Mutating a nanobody against a bacterial ribosomal subunit interface protein

The target was a ribosomal subunit interface protein from bacteria. Its binding site comprised a helical face, rich in glutamate and lysine, and the neighbouring N-terminal strand.

Target sequence: MKVFTQSVNFNADNELIEFVETKVSTLTKFHDKIVNAEIFLKVQNTSDKENKITEIKINIPGSELIVKRETKTFEEGVNAAVDNLKRQLKRSKEKQRDAQIS

Starting nanobody: QLQLVESGGGLVQAGGSLRLSCTASGSTGSMGWFRQGPGKEREFVAYISSSGSSTYYADSVKGRFTISRDNAKNTLYLQMNSLKSEDTAVYYCAAWIFRSGVADQVWGKGTRVTVSS

This is the structural model for those sequences.
Amino acid sequence: MKVFTQSVNFNADNELIEFVETKVSTLTKFHDKIVNAEIFLKVQNTSDKENKITEIKINIPGSELIVKRETKTFEEGVNAAVDNLKRQLKRSKEKQRDAQIS
Amino acid sequence: QLQLVESGGGLVQAGGSLRLSCTASGSTGSMGWFRQGPGKEREFVAYISSSGSSTYYADSVKGRFTISRDNAKNTLYLQMNSLKSEDTAVYYCAAWIFRSGVADQVWGKGTRVTVSS
């Protein structure tokens, strides 16, 4: 699976990028038609503890899924986003099967 | 090309310990352990970065399991302590290779762990 990570307003270290891409790539277990994943990591300029933004866009033929999480750490955000995307991918696959019945 | 072979599974009593190993046929990026219990979906257990400096655990195993790796031997380990019947599963080794924006993943055939009460 093609995976692209962008740290929008900070320098992400290689350990963080590796974790993020590893976790997102597991989504191919739940859908075999994923074209790519785009991951955007941002730090909000705020005093709030939950100032790490993780946005993941999954591109599927004819569709895209987008999830955004605001958390204390990027690792927490990626895990939460991947869990949500897993459920959405399962639902998308079920819709695809139902649409083939005419 | 890349192959992963797990070993160290077996039968152990609740409260006991077991150490799993996974030998890779070559260098890998990040690695992890997953497991599939009877009638359940395969679930994440533990992650370790390519350098070994970063780890991440599923909540269900934190404080009981320790992931580690020896890159000179291309070997991944899972030390499992304070085993519970819920830990009964086939344990799978996984490895990632990242090239030019592509994440490739490889899986072992698994090793069975049975925890008796």

All structures and outcomes here were predicted by a model rather than measured, and real binding may differ. Each candidate was made from the working design, the best so far, and compared with it. Mutations were always in the binder, whose residues are numbered sequentially rather than by an antibody scheme.

1. The first candidate combined V102A and A103I. Binder Val102 had grazed target Met1 and Lys2, while Ala103 made a backbone hydrogen bond to Met1. Predicted affinity increased, and both mutations were kept. Ile103 retained that bond and packed against target Val3, Glu21 and Ser25, while binder Phe98 shifted from target Glu21 and Thr22 to Glu18. Isoleucine plausibly filled space between strand and helix, although neither mutation was tested alone.

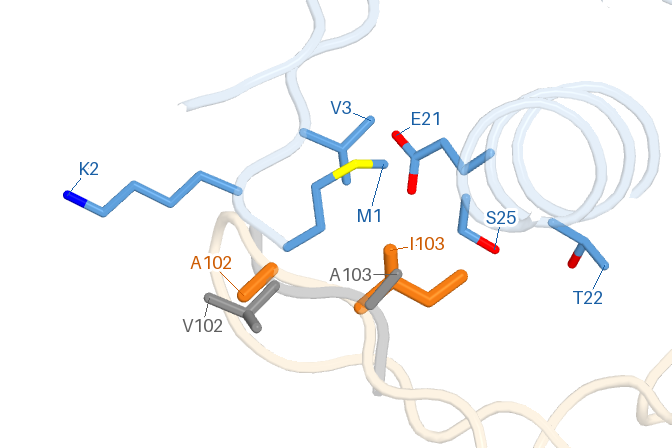
V102A and A103I near target Met1, Val3, Glu21 and Ser25, with old side chains gray, new ones orange and target residues blue. Throughout, dashed lines are the polar contacts of just the one model drawn; the text goes by what most predictions agree on, which may be fewer bonds.

2. Q105D replaced a glutamine that hydrogen-bonded to target Thr28 and the Ser25 backbone. The predicted effect was positive, and the mutation was carried forward. Asp105 lost both bonds and only brushed Thr28, so direct contacts did not explain the gain. Attraction to nearby target Lys29 may have helped.

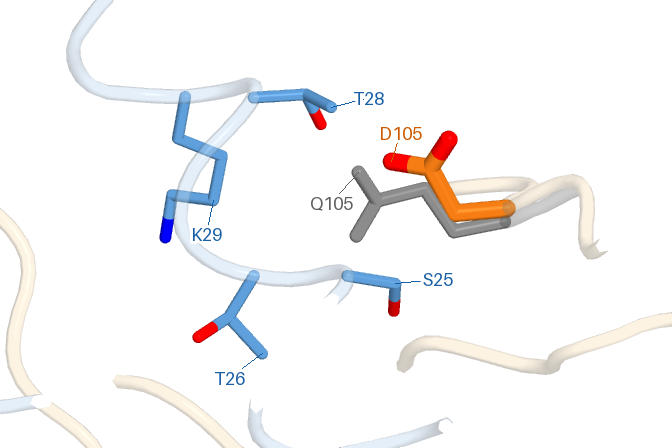
Q105D beside target Ser25, Thr28 and Lys29.

3. S49N, F98L, I103A and D105I came together. On the target, the serine had bonded to Glu15, the phenylalanine had rested on Glu18, the isoleucine had spanned strand and helix, and the aspartate had skimmed Thr28. Predicted affinity decreased sharply. The binder could not be placed reliably; losing the bulk of Ile103 was one possible cause among several.

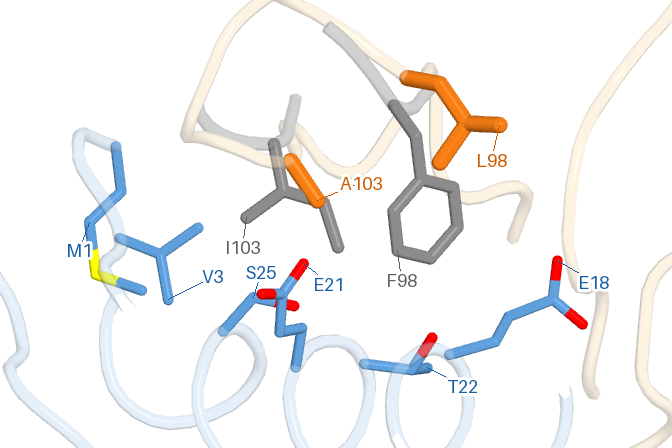
I103A and F98L, overlaid on the working design's pose, near target Val3, Glu18 and Glu21.

4. Y47V and Y56I exchanged two tyrosines for branched aliphatic residues. Both rings had lain against target Phe19. Binder Tyr47 also bonded to that residue's backbone and touched target Thr22, while binder Tyr56 bonded to target Asn79. The modelled interface deteriorated greatly. Both replacements still reached Phe19, and Ile56 touched target Lys23 and Asn79, but the tyrosines' hydrogen bonds vanished, as did two from binder serines to target Glu15 and Glu18. Hydrophobic contact alone apparently could not replace rings bearing hydroxyls.

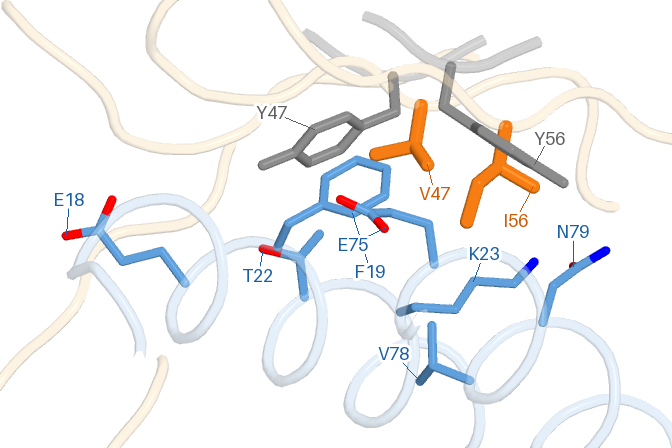
Y47V and Y56I around target Phe19, Thr22, Lys23 and Asn79.

5. Y47R and W96S changed the tyrosine on target Phe19 and Thr22, and a tryptophan that touched Thr22 and hydrogen-bonded to target Ser25. The predicted effect was strongly negative. No dependable binding arrangement emerged, perhaps because both aromatic surfaces covering Thr22 had been removed at once.

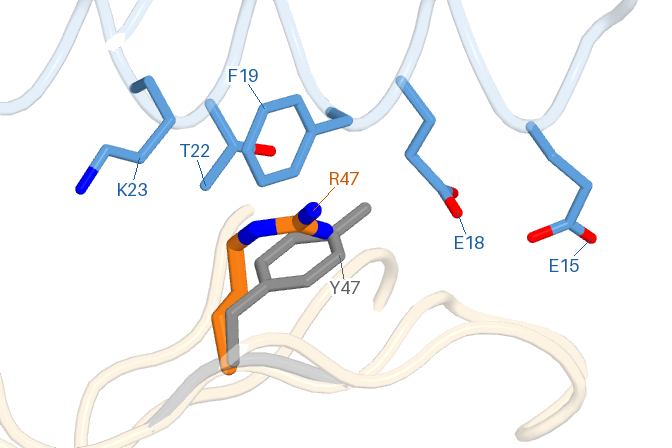
Y47R, overlaid on the working design's pose, beside target Phe19, Thr22 and Lys23.

6. This candidate carried S30N, S50K, Y56T and I103D. The two serines had contacted target Glu18, the tyrosine Phe19 and Asn79, and the isoleucine Met1, Val3, Glu21 and Ser25. A large decrease in predicted affinity followed, with the binder's position left uncertain. Aspartate would probably sit poorly between the target's nonpolar Val3 and acidic Glu21, but its effect was not isolated.

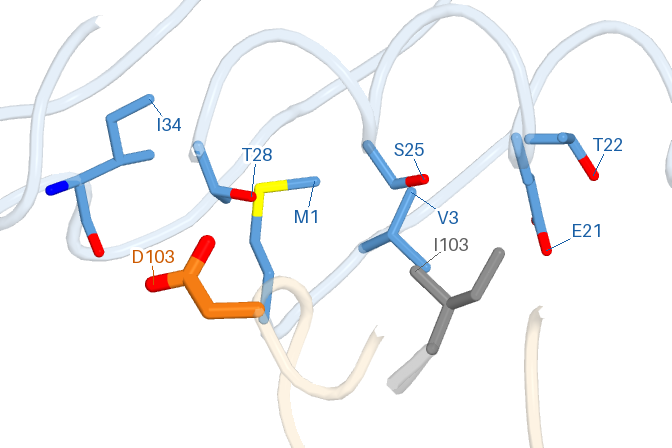
I103D, overlaid on the working design's pose, among target Val3, Glu21 and Ser25.

7. S30G, Y47F, S49N and S53R altered residues facing one target helix. Binder Ser30 had hydrogen-bonded to its Thr22, Tyr47 to its Phe19 backbone, and Ser49 and Ser53 to its Glu15. The modelled interface deteriorated severely, leaving no trustworthy contacts to inspect. Every mutation removed a hydroxyl, which suggested that these small polar contacts mattered collectively.

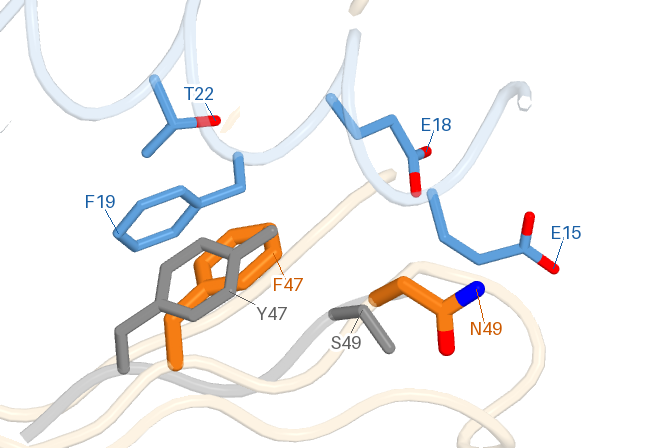
Y47F and S49N near target Glu15, Glu18, Phe19 and Thr22.

8. S30A removed only the hydroxyl of a serine that bonded to target Thr22 and leaned on Glu18. Predicted affinity decreased. Ala30 still touched Glu18 and gained a backbone hydrogen bond to it, but the Thr22 bond disappeared, along with the bond from binder Tyr47 to target Phe19. Binder Ile103 also traded target Glu21 for Thr22. The hydroxyl probably helped align the binder along the helix.

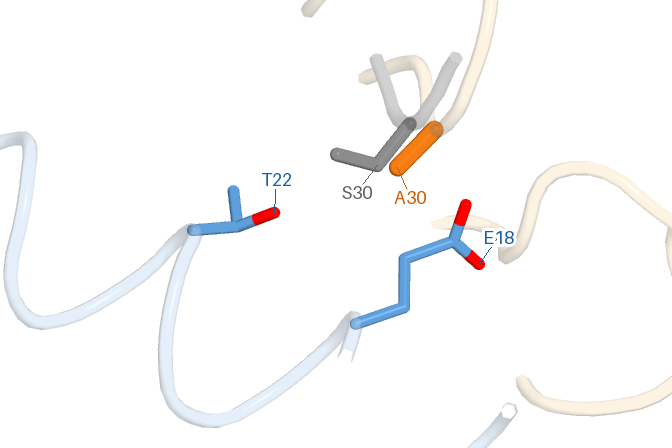
S30A beside target Glu18 and Thr22.

9. S30A was next paired with A102E, changing the serine bonded to target Thr22 and an alanine in light contact with target Met1, Lys2 and Val3. The predicted effect was negative. Glu102 lay against Lys2 without forming a salt bridge, and the losses seen with S30A alone recurred. Any attraction to the lysine seemed insufficient to compensate.

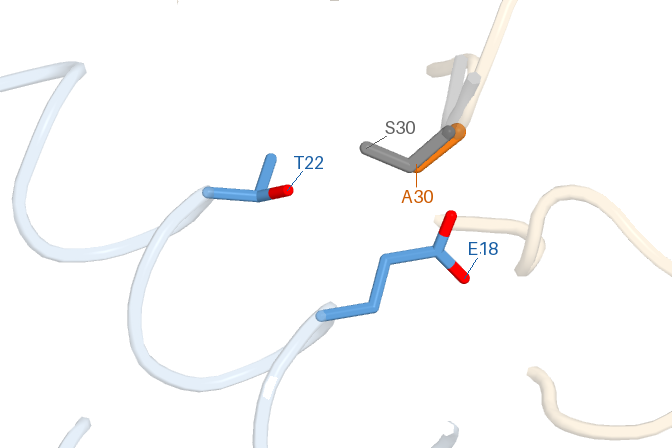
S30A in this candidate, with target Glu18 and Thr22.

10. S54Y put a large ring in place of a serine hydrogen-bonded to target Glu15. Predicted affinity was essentially unchanged, so the working design kept serine. Tyr54 packed against target Glu15, Phe19 and Glu75 and bonded to Glu75. These additions may merely have offset the lost serine bond.

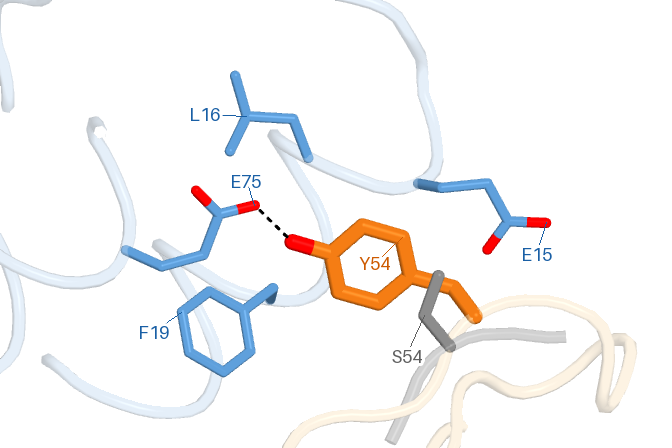
S54Y among target Glu15, Leu16, Phe19 and Glu75.

11. G101S added a side chain to a glycine whose backbone paired with that of target Val3. The predicted effect was neutral, and the candidate was set aside. Ser101 preserved the pairing and also touched target Phe4. Because the hydrogen bond used only main-chain atoms, either small residue could presumably supply it.

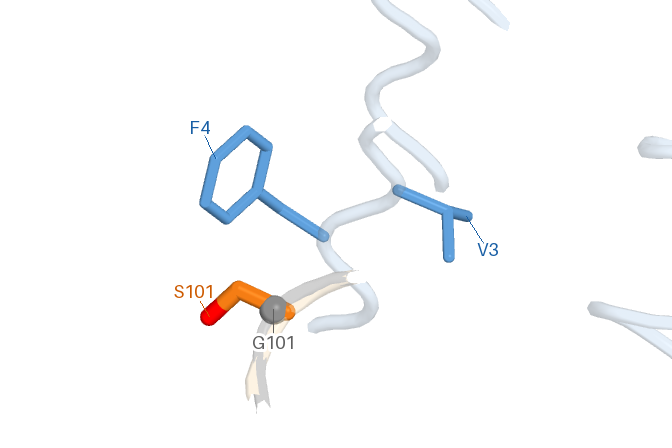
G101S next to target Val3 and Phe4.

12. S50L, S53D, S54N and Y56N replaced serines bonded to target Glu18 and Glu15, plus the tyrosine on target Phe19 and Asn79. Predicted affinity decreased steeply, and the model found no convincing placement. Likely contributors included the missing ring, disrupted hydrogen bonds and a new negative charge beside Glu15.

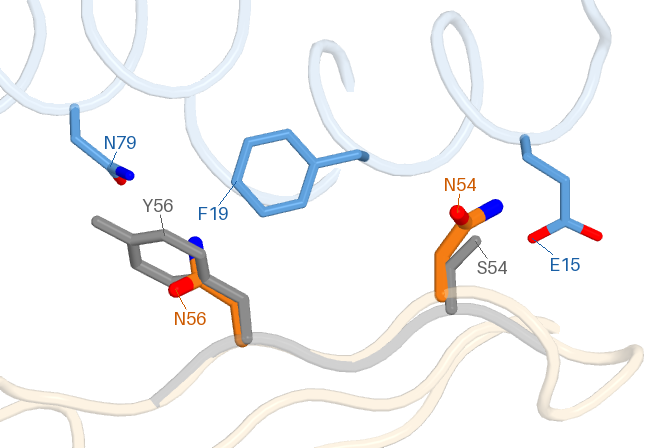
Y56N and S54N, overlaid on the working design's pose, near target Glu15, Phe19 and Asn79.

13. S53N, S54Y, F98K and G101S were combined. Both serines had bonded to target Glu15, the phenylalanine had touched Glu18, and the glycine had paired with Val3. The modelled interface improved, and all four entered the working design. Lys98 formed a salt bridge with target Glu21, Tyr54 and Ser101 repeated their earlier contacts, and Asn53 scarcely reached Glu15. Binder Phe44 gained contact with target Lys23, while binder Trp96 lost its bond to target Ser25. The new charge pair was a plausible contributor, but F98K was never tested alone.

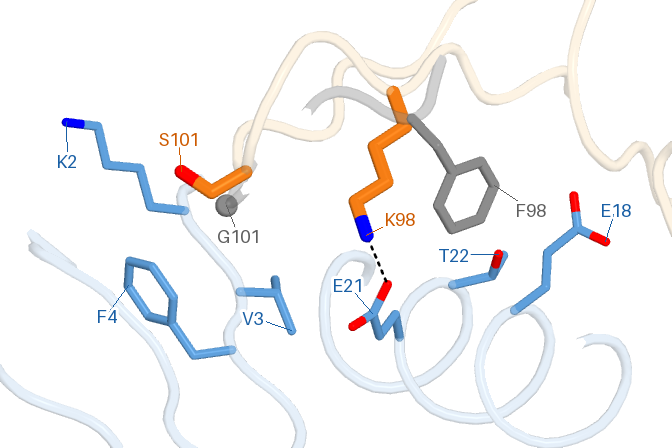
G101S and F98K with target Val3, Phe4, Glu18 and Glu21.

14. S49H enlarged a serine that hydrogen-bonded to target Glu15. The result was a decrease in predicted affinity. His49 touched Glu15 and bonded to target Glu18, but binder Ser30 lost its hold on Glu18 and Thr22, and binder Phe44 left target Lys23. The bulkier ring seemed to gain its contacts at its neighbours' expense.

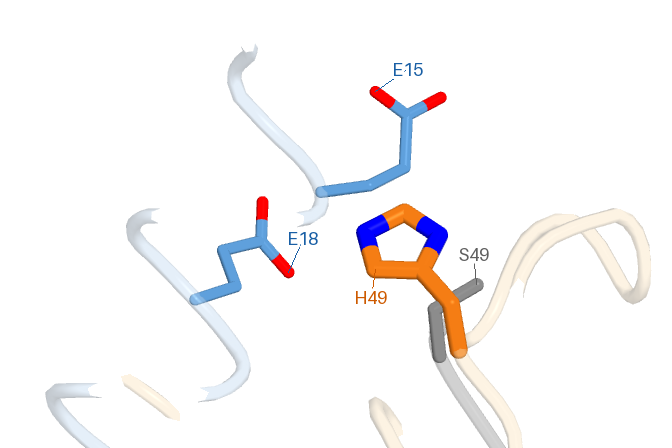
S49H beside target Glu15 and Glu18.

15. Y54S restored the original serine where tyrosine had contacted target Glu15, Phe19 and Glu75. The modelled interface deteriorated. Ser54 regained its Glu15 bond, but the ring's contacts disappeared, as did that between binder Phe44 and target Lys23. Tyrosine thus helped here despite being neutral in candidate 10, suggesting that its value depended on the accompanying mutations.

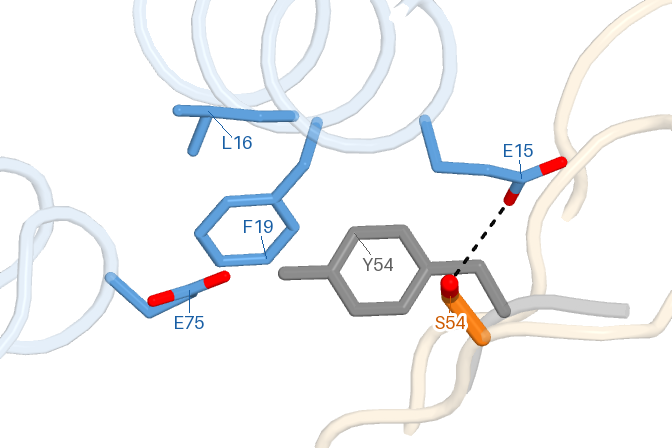
Y54S among target Glu15, Leu16, Phe19 and Glu75.

16. Y54A, Y56R, A102V and D105F changed both tyrosines lying on target Phe19 and Glu75, an alanine grazing target Met1 and Lys2, and an aspartate that by now formed a salt bridge with target Lys29. The predicted effect was heavily negative. Arg56 made a salt bridge to Glu75 but lacked the tyrosine's bond to target Asn79, and Ala54 touched only target Glu15. Val102 met Lys2, while Phe105 lay against target Thr26 and Lys29. These contacts apparently could not repay the lost tyrosines and Lys29 charge pair.

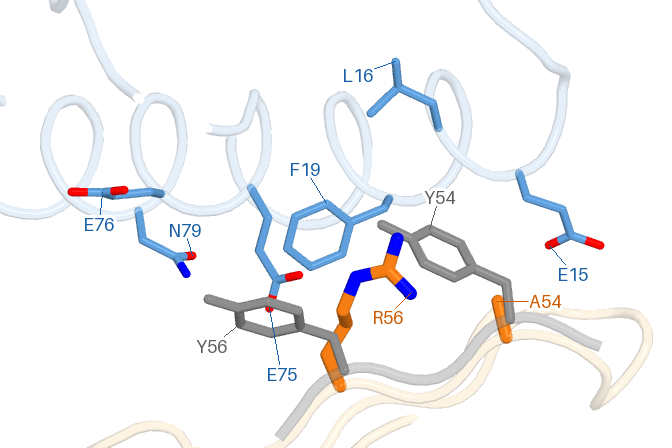
Y56R and Y54A near target Glu15, Phe19, Glu75 and Asn79.

Candidate 13 was the best design overall, with a large increase in predicted affinity over the start. It carried S53N, S54Y, F98K, G101S, V102A, A103I and Q105D.

Final sequence: QLQLVESGGGLVQAGGSLRLSCTASGSTGSMGWFRQGPGKEREFVAYISSSGNYTYYADSVKGRFTISRDNAKNTLYLQMNSLKSEDTAVYYCAAWIKRSSAIDDVWGKGTRVTVSS

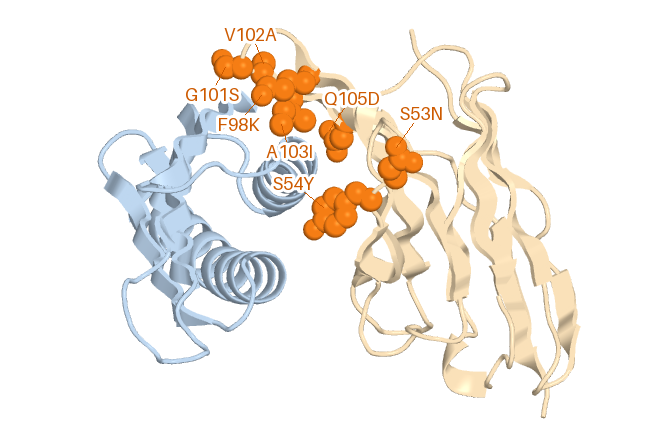
The whole final complex, with the target pale blue, the binder pale orange and side chains that differ from the start as orange spheres.

Against this target, the predictions favored an aromatic core: binder Tyr47, Tyr54 and Tyr56 around target Phe19, with binder Trp96 over target Thr22 and Thr26. Beside it, they favored small hydroxyl side chains, with serines at binder positions 30, 49, 50 and 51 bonding to target Thr22, Glu15 and Glu18. Single mutations supported the choices at 30, 49 and, in the final background, 54.

Along the target strand, the preferred design used backbone pairing from binder positions 101 and 103, with glycine or serine at the first and hydrophobic isoleucine at the second. Complementary charges completed the interface: binder Lys98 with target Glu21, binder Asp105 with target Lys29, and the unchanged binder Glu41 with target Lys86 and Lys90.

The predictions disfavored replacing several aromatics at once, removing the hydroxyl at binder position 30 and enlarging position 49. Added contacts were no guarantee of higher predicted affinity, especially when existing hydrogen bonds were lost to make them.